We began with a 65-residue helical minibinder, modelled against the cell division ATP-binding protein FtsE.

The target sequence was: MPNVVEARDLSLSYEKGHTVIEKANFNIRKGEFVFITGPSGSGKSTLLKSMYGSIKPTFGLLKVGELDLNTVSTSNLQELRTHLGIVFQDYKLVNEWTVAKNVALPLMIAGYSMDLQQTQVQRLLKHVKLGDYANRYPFELSGGEQQRVGVARALAKNPMMILADEPTGNLDDYSSNVIWDLLENACVQLQTTVVVVTHKIPMVFSLPYRHLILENKGVYEVH

The starting binder was: MSEEVFPILKEYVVLIFKRVAKKAGEPFDKEKVSKFLDENPEQLVDISLMDQAELLKKYKKIRYS

Modelled complex:
């Protein structure tokens, strides 16, 4: 399987002079499910952000979808990002917008017709078990329901890769299991590459997965 | 970025700044944020991908610059 992410001698800093990742070597292949774990402040979110180009490497190589993120043009980076789905721990839903409008955001940006947006949003909301919620607002939803809206938004354009930052960090066990099932289904049914930053891997996880640990500025794979 | 996409993403970014400011107890200055985004359109996508801590830090730079 081709690499979707390739890192060689990769170093990252979250701010001037504060290296969190040093000389990391790893790959992530198409269709894999990958957990990235490590203690607070170990650079989990920094590593994830580098994969969608929000943090540039300070040294070494980082390729995502065949693009070298150290040298990529702004135009090509934006094109890459249209093929990525991002799930945020804090949901990043707009309270002034309906659930439907929040899910439609990637489709609006991509220039989809209104009819196609409506069709896709309805399908996505049914998929995350919120079919009747289109006209509700995020403040009317539980944290688990808000995260399901976030997952629907991330899936809206059938991305090549989902990058999830602590996707269940604010959720109880039941709501967390619903989110894990949705991410697993994307990997199995759509061949989506899924990369999850999390404090803890769920005890009941049904897919083969790879596990990367961040420790002492290094990235190590657990076998 | 097309002229059809910019207003949509700008509205989104303005509103996530508003949420972060409110959560932090900071007054929200919509006019300064809007002016900054109009003057710095190349930063819009990057800002849209920031987490809460990054957004608050960015907002304070915009508000108090």
């Amino acid at each position: 399987m081709p690499n979707v992410v390739e890192a060689r001698d990769l170093s990252l800093s979250y701010e001037k002079g504060h290296t969190v990742i040093e000389k990391a070597n790893f790959n992530i292949r198409k269709g894999e499910f990958v957990f990235i774990t490590g203690p607070s402040g170990s650079g989990k979110s920094t590593l994830l952000k580098s994969m969608y180009g929000s943090i540039k490497p300070t040294f070494g190589l980082l390729k995502v979808g065949e693009l070298d993120l150290n040298t990529v043009s702004t135009s090509n980076l934006q094109e890459l990002r249209t093929h990525l789905g991002i799930v945020f721990q804090d949901y990043k839903l707009v309270n002034e917008w309906t659930v439907a409008k929040n899910v439609a955001l990637p489709l609006m940006i991509a220039g989809y017709s209104m009819d196609l947006q409506q069709t896709q949003v309805q399908r996505l909301l049914k998929h995350v078990k919120l079919g009747d919620y289109a006209n509700r607002y995020p403040f009317e939803l539980s944290g688990g329901e808000q995260q399901r809206v976030g997952v629907a938004r991330a899936l809206a354009k059938n991305p090549m890769m989902i990058l999830a930052d602590e996707p269940t960090g604010n959720l109880d066990d039941y709501s967390s299991n619903v989110i894990w099932d949705l991410l697993e289904n994307a990997c199995v049914q759509l061949q989506t590459t899924v990369v999850v930053v999390t404090h803890k891997i769920p005890m009941v996880f049904s897919l083969p997965y790879r596990h990367l640990i961040l420790e002492n500025k290094g990235v190590y794979e657990v076998h | 970025m097309s002229e059809e996409v910019f207003p949509i993403l700008k509205e989104y970014v303005v509103l996530i700044f508003k949420r972060v400011a409110k959560k932090a107890g900071e007054p929200f200055d919509k006019e300064k944020v809007s002016k900054f985004l109009d003057e710095n359109p190349e930063q819009l996508v990057d800002i849209s991908l920031m987490d809460q801590a990054e957004l608050l830090k960015k907002y304070k730079k915009i508000r108090y610059s």

Every structure and binding effect described here was computed, and nothing was measured.

The binder's first helix laid V5, I8, Y12 and L15 across a largely hydrophobic target patch formed by V94, W97, L105, M108 and I109. Its third helix sat against target Y52, Q78 and R81, while the following loop and fourth helix brought acidic side chains to target K49. This design was our first baseline, and each step was built on and compared with the best design up to that point.

We first combined V45D with S48F, and the calculation disfavored the pair. D45 still touched target Q78 and added a salt bridge to R81, while F48 traded serine's backbone hydrogen bond to target K92 for packing against L105. Farther away, the hydrogen bond to target W97 and the salt bridge to E96 disappeared, so the losses may have outweighed the gains.

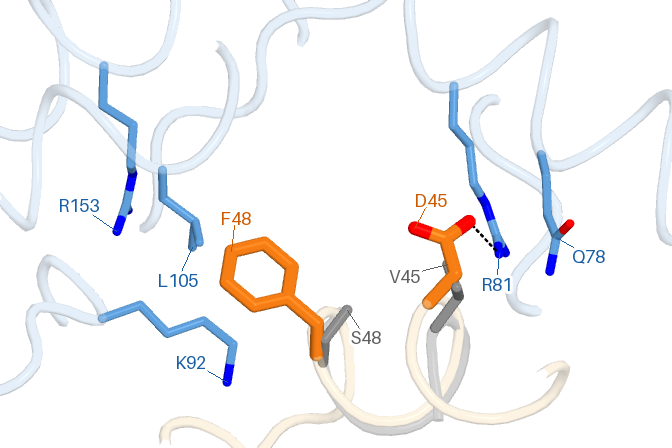
V45D and S48F are shown near target Q78, R81, K92 and L105, with old side chains gray, new ones orange and target residues blue. The close-ups each come from a single predicted structure, whose polar contacts are dashed; a bond that most other predictions lack is treated as absent in the text.

Q52E was predicted to diminish binding sharply. The glutamine had only grazed target D90, and the glutamate variant could not be placed reliably. A long acidic side chain may have been awkward beside that aspartate.

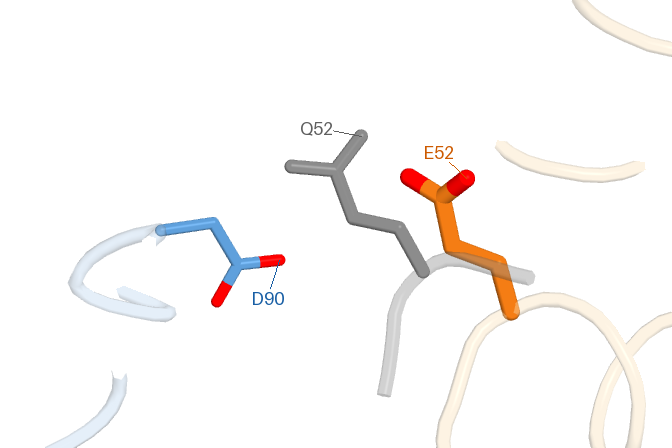
Q52E is shown beside target D90.

L49A gave a much poorer predicted binder. The leucine, in the third helix, had rested against target Y52 and R81, and with alanine no dependable complex emerged. A methyl group was probably too small to fill that space.

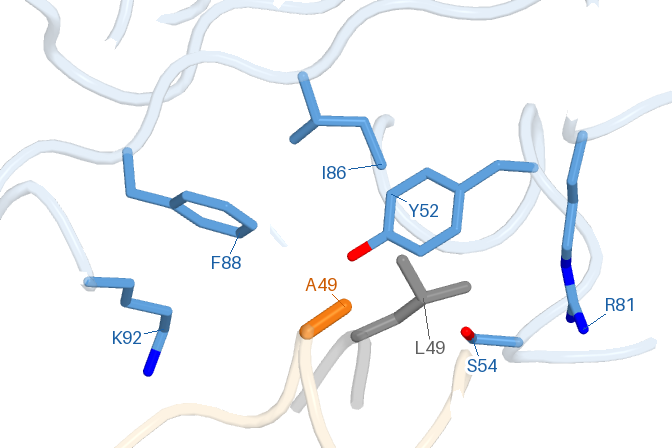
L49A is shown among target Y52, R81, I86 and F88.

The next step, I8L with K57S, was strongly disfavored. Binder I8 had packed against target M108, whereas K57 had scarcely reached target E15. The variant's placement was uncertain, and although the altered branching at position 8 was a plausible cause, neither mutation was tried alone.

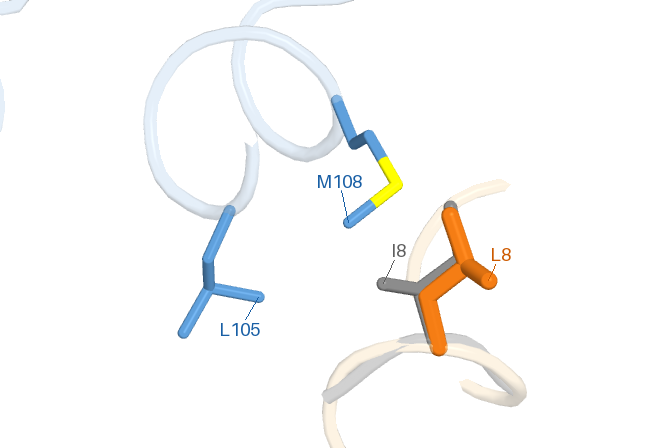
I8L is shown near target L105 and M108, with the variant laid onto the earlier design's pose.

With Q52D, the modelled interface improved greatly, and this became the baseline. Where glutamine had merely brushed target D90, aspartate packed against it and made a backbone hydrogen bond, despite their like charges. Since glutamate carried the same charge and had fared badly, the shorter side chain seemed to be what suited this spot at the start of the fourth helix.

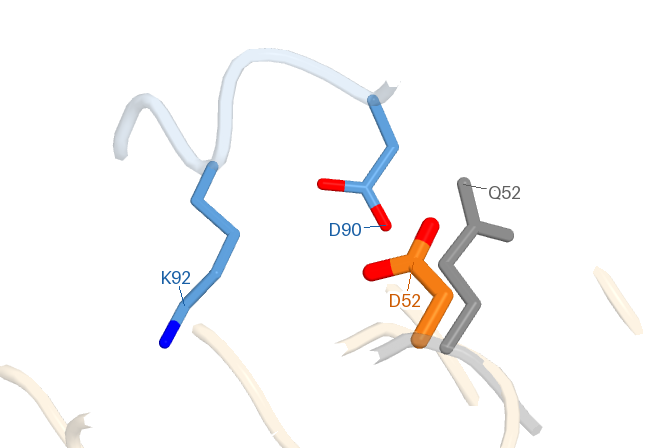
Q52D is shown with target D90 and K92.

On that background, V45L plus M50E was expected to hurt considerably. Binder V45 had leaned on target Q78, and M50, in the loop, had made a backbone hydrogen bond to target K92. No convincing arrangement remained to show whether the extra bulk or the new charge was responsible.

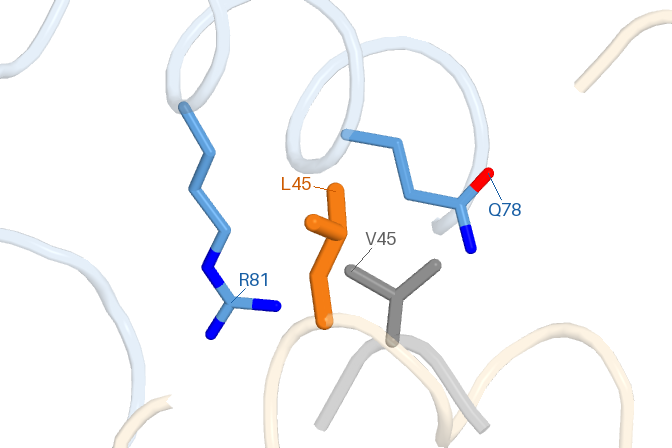
V45L is shown beside target Q78 and R81.

Pairing L9A with E54L made the modelled interface deteriorate badly, leaving the binder's position unresolved. Binder L9 had hardly touched target I109, but E54 had packed against target K49 and formed a salt bridge with it. Leucine could not supply that charge, which may have accounted for part of the drop.

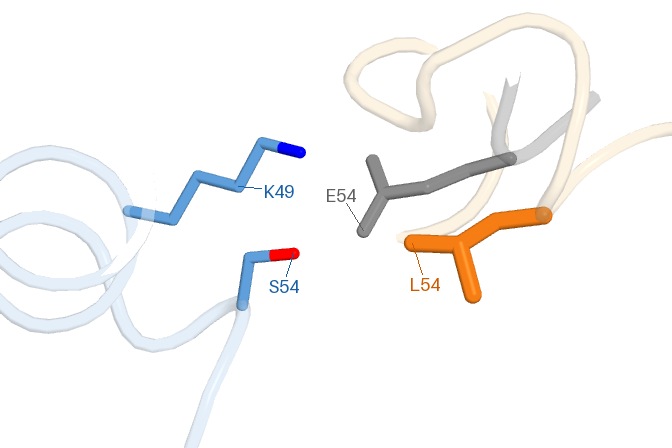
E54L is shown near target K49 and S54.

I8T together with Y12E was heavily disfavored. Binder I8 had covered target M108, while Y12 had nestled against target V94, W97 and L105 and hydrogen-bonded to the backbone of K92. Both mutations put smaller, more polar groups on a greasy surface, perhaps explaining why no reliable pose was found.

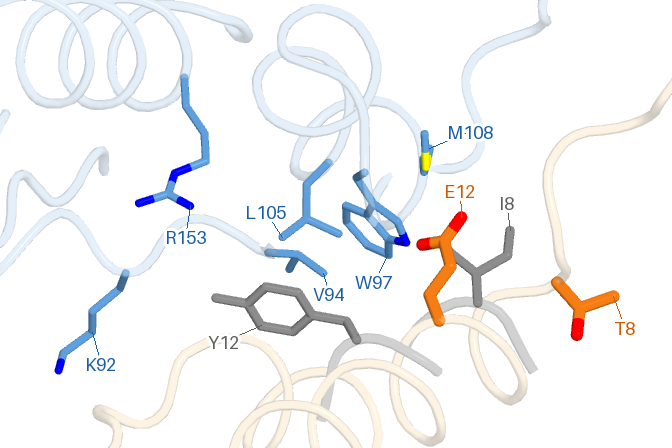
I8T and Y12E are shown with target K92, V94, W97, L105 and M108.

For L15Y, the prediction was a large loss of binding. Leucine had lain against target V94, E96 and W97; tyrosine gave up W97 and hydrogen-bonded to the backbone of target L93. The binder shifted, bringing its I8 onto target W97 and K101 but losing its V5 packing, Y12 hydrogen bond and K18 salt bridge. The larger ring apparently fitted only at the expense of contacts along the helix.

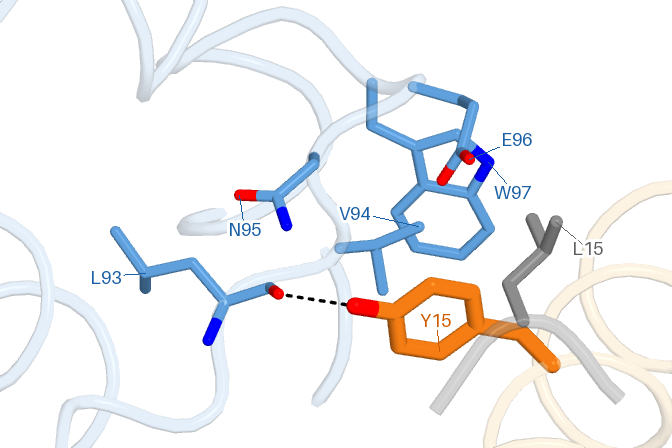
L15Y is shown among target L93, V94, E96 and W97.

Y12V produced a far poorer predicted binder. Valine still reached target V94, W97 and L105, but had no hydroxyl to offer the K92 backbone. Binder L15, K18 and S48 also lost their respective contacts with target W97, E96 and K92, suggesting that tyrosine helped to seat the wider interface.

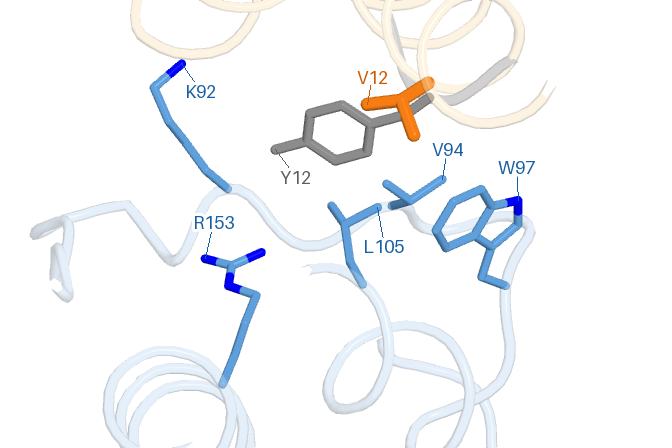
Y12V is shown facing target K92, V94, W97 and L105.

The calculation strongly disfavored D51T. This loop aspartate had formed a salt bridge with target K49, though it also lay near the like-charged target D165. The threonine variant had no trustworthy placement, so the attraction was probably worth more than any relief from repulsion.

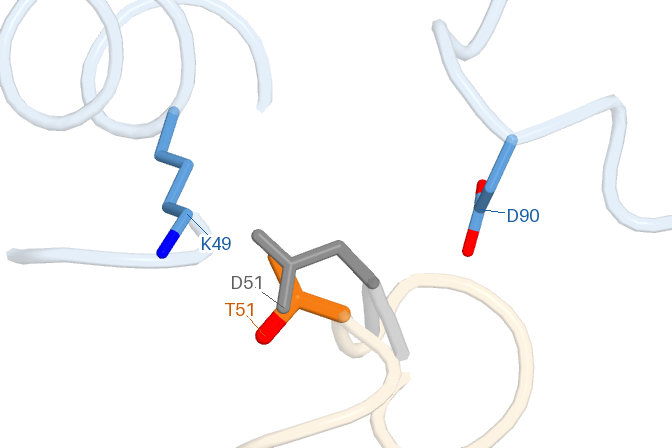
D51T is shown near target K49 and D90.

V5W and Y12R came next, and together they were predicted to diminish binding greatly. Binder V5 had sat on target I109, and Y12 on the patch around target W97. A bulky indole and a charge in hydrophobic surroundings could each have interfered, but the complex was too uncertain to tell.

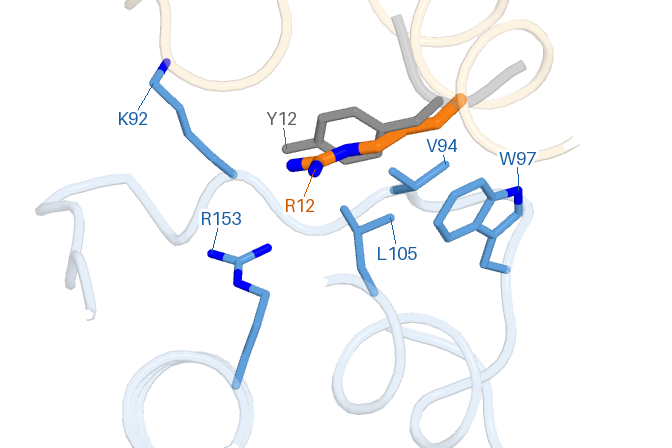
Y12R is shown with target K92, V94, W97, L105 and R153.

V5I with R19H was expected to hurt substantially. In the baseline, binder V5 met target I109, and R19 only skimmed target D90, K92 and L93. The variant found no clear pose, an effect those modest contacts did not readily explain.

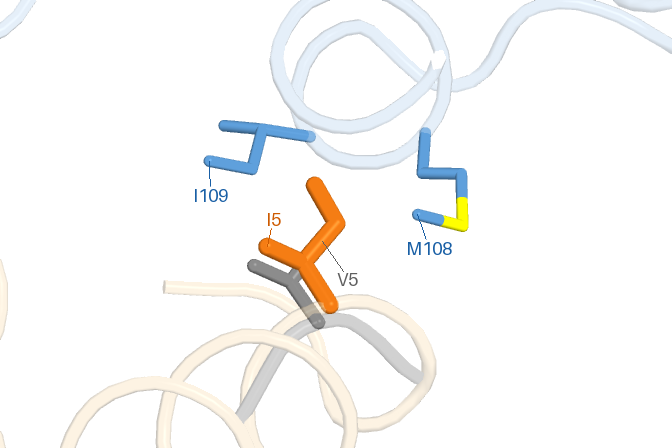
V5I is shown beside target M108 and I109.

Combining Y12L and D51N gave a much poorer predicted binder, with no settled position on the target. Leucine lacked the hydroxyl for the target K92 backbone, and asparagine lacked the charge for target K49. Either loss could have mattered.

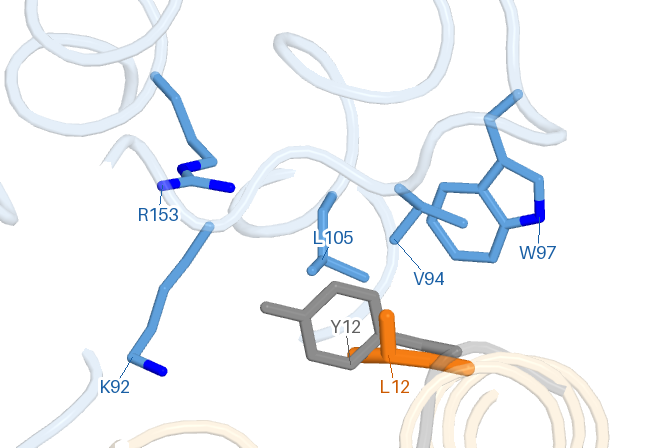
Y12L is shown among target K92, V94, W97 and L105.

I16L with R19E was predicted to boost binding, and both mutations joined Q52D in the baseline. On the first helix, I16 had only brushed target K92 and V94, whereas L16 packed against K92. Position 19 exchanged its faint contacts with target D90, K92 and L93 for a faint one with N95. Closer packing or less positive charge near that lysine might have helped, but the step did not separate them.

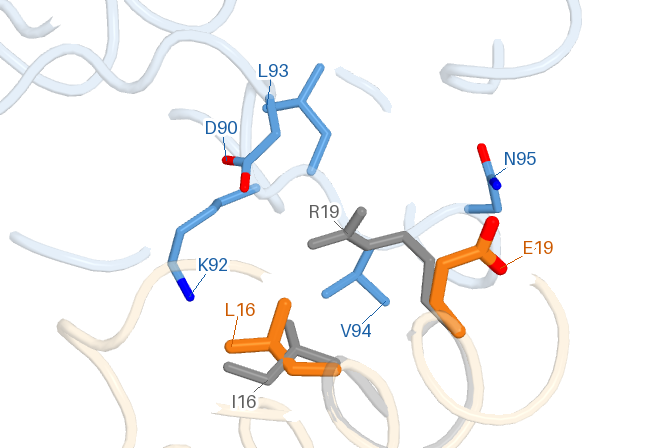
I16L and R19E are shown with target D90, K92, L93, V94 and N95.

The modelled interface deteriorated severely with E11D and E54K. Binder E11 had packed against and hydrogen-bonded to target W97 while pairing with K101, and binder E54 had paired with target K49. No reliable complex resulted; aspartate may have fallen short of its partners, and lysine would have faced another positive charge.

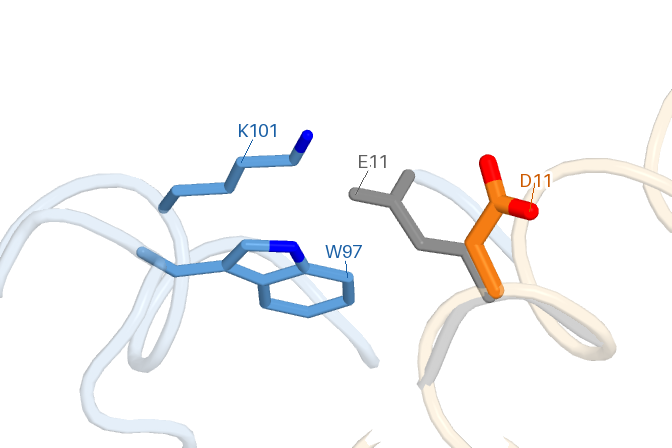
E11D is shown near target W97 and K101, with the variant laid onto the earlier design's pose.

Y12E on its own was strongly disfavored, and the binder could not be positioned with confidence. Replacing the ring that lay against target V94, W97 and L105 with a carboxylate was thus enough without I8T, presumably because packing was lost and charge was costly to bury.

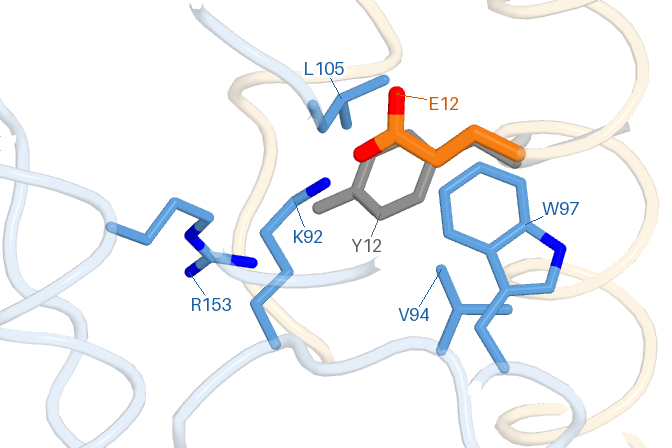
Y12E is shown facing target K92, V94, W97 and L105.

S48F alone was expected to hurt a great deal. Phenylalanine again reached target L105 and gave up the backbone hydrogen bond to K92, and binder D52 lost both its packing and its hydrogen bond with target D90. The bulky ring may have pushed this stretch of the binder out of register with the target loop.

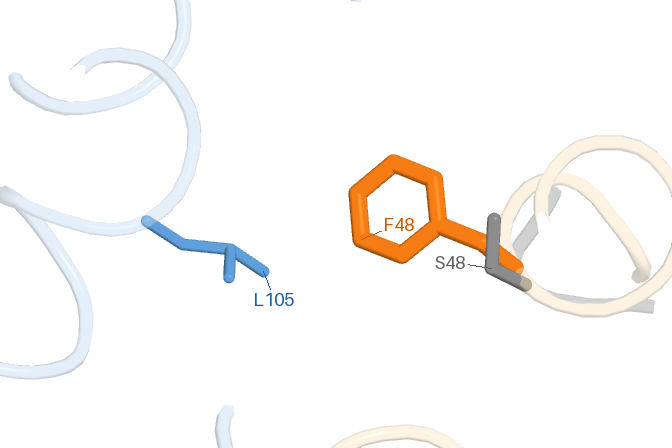
S48F is shown beside target L105.

The best design overall carried I16L, R19E and Q52D. It was a far better predicted binder than the start, with a confidently modelled interface.

Its sequence was: MSEEVFPILKEYVVLLFKEVAKKAGEPFDKEKVSKFLDENPEQLVDISLMDDAELLKKYKKIRYS

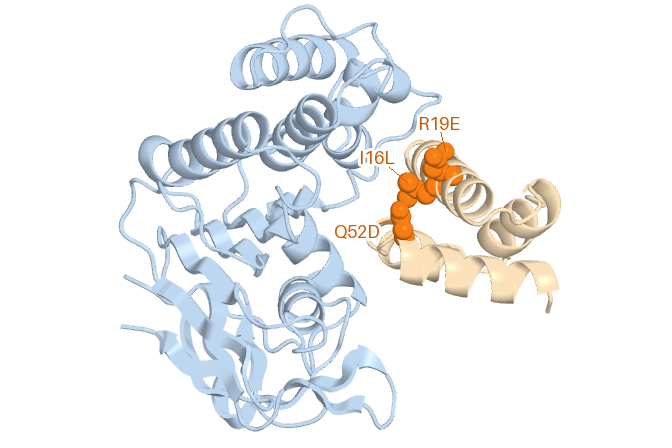
The whole final complex is shown with the target pale blue, the binder pale orange and the side chains that differ from the start as orange spheres.

Taken together, the predictions favored a first helix with hydrophobic V5, I8 and L15 on the target patch running from V94 to I109, centred on a tyrosine at position 12 that both packed and hydrogen-bonded. Leucine at 16 and glutamate at 19 were favored as a pair. Further along the binder, the preference was for a small serine at 48, a full-sized leucine at 49 against target Y52 and R81, and a short aspartate at 52, with backbone hydrogen bonds to target D90 and K92 intact.

Around that core, the favored design matched charges: binder E11 with target K101, binder K18 with target E96, binder D46 with target R81, and binder D51 and E54 with target K49. Of these, only D51 was probed alone. The predictions argued against replacing Y12, trimming L49, neutralizing D51, putting glutamate at 52, or introducing aromatic rings at 15 and 48, where a new contact came at the cost of established ones.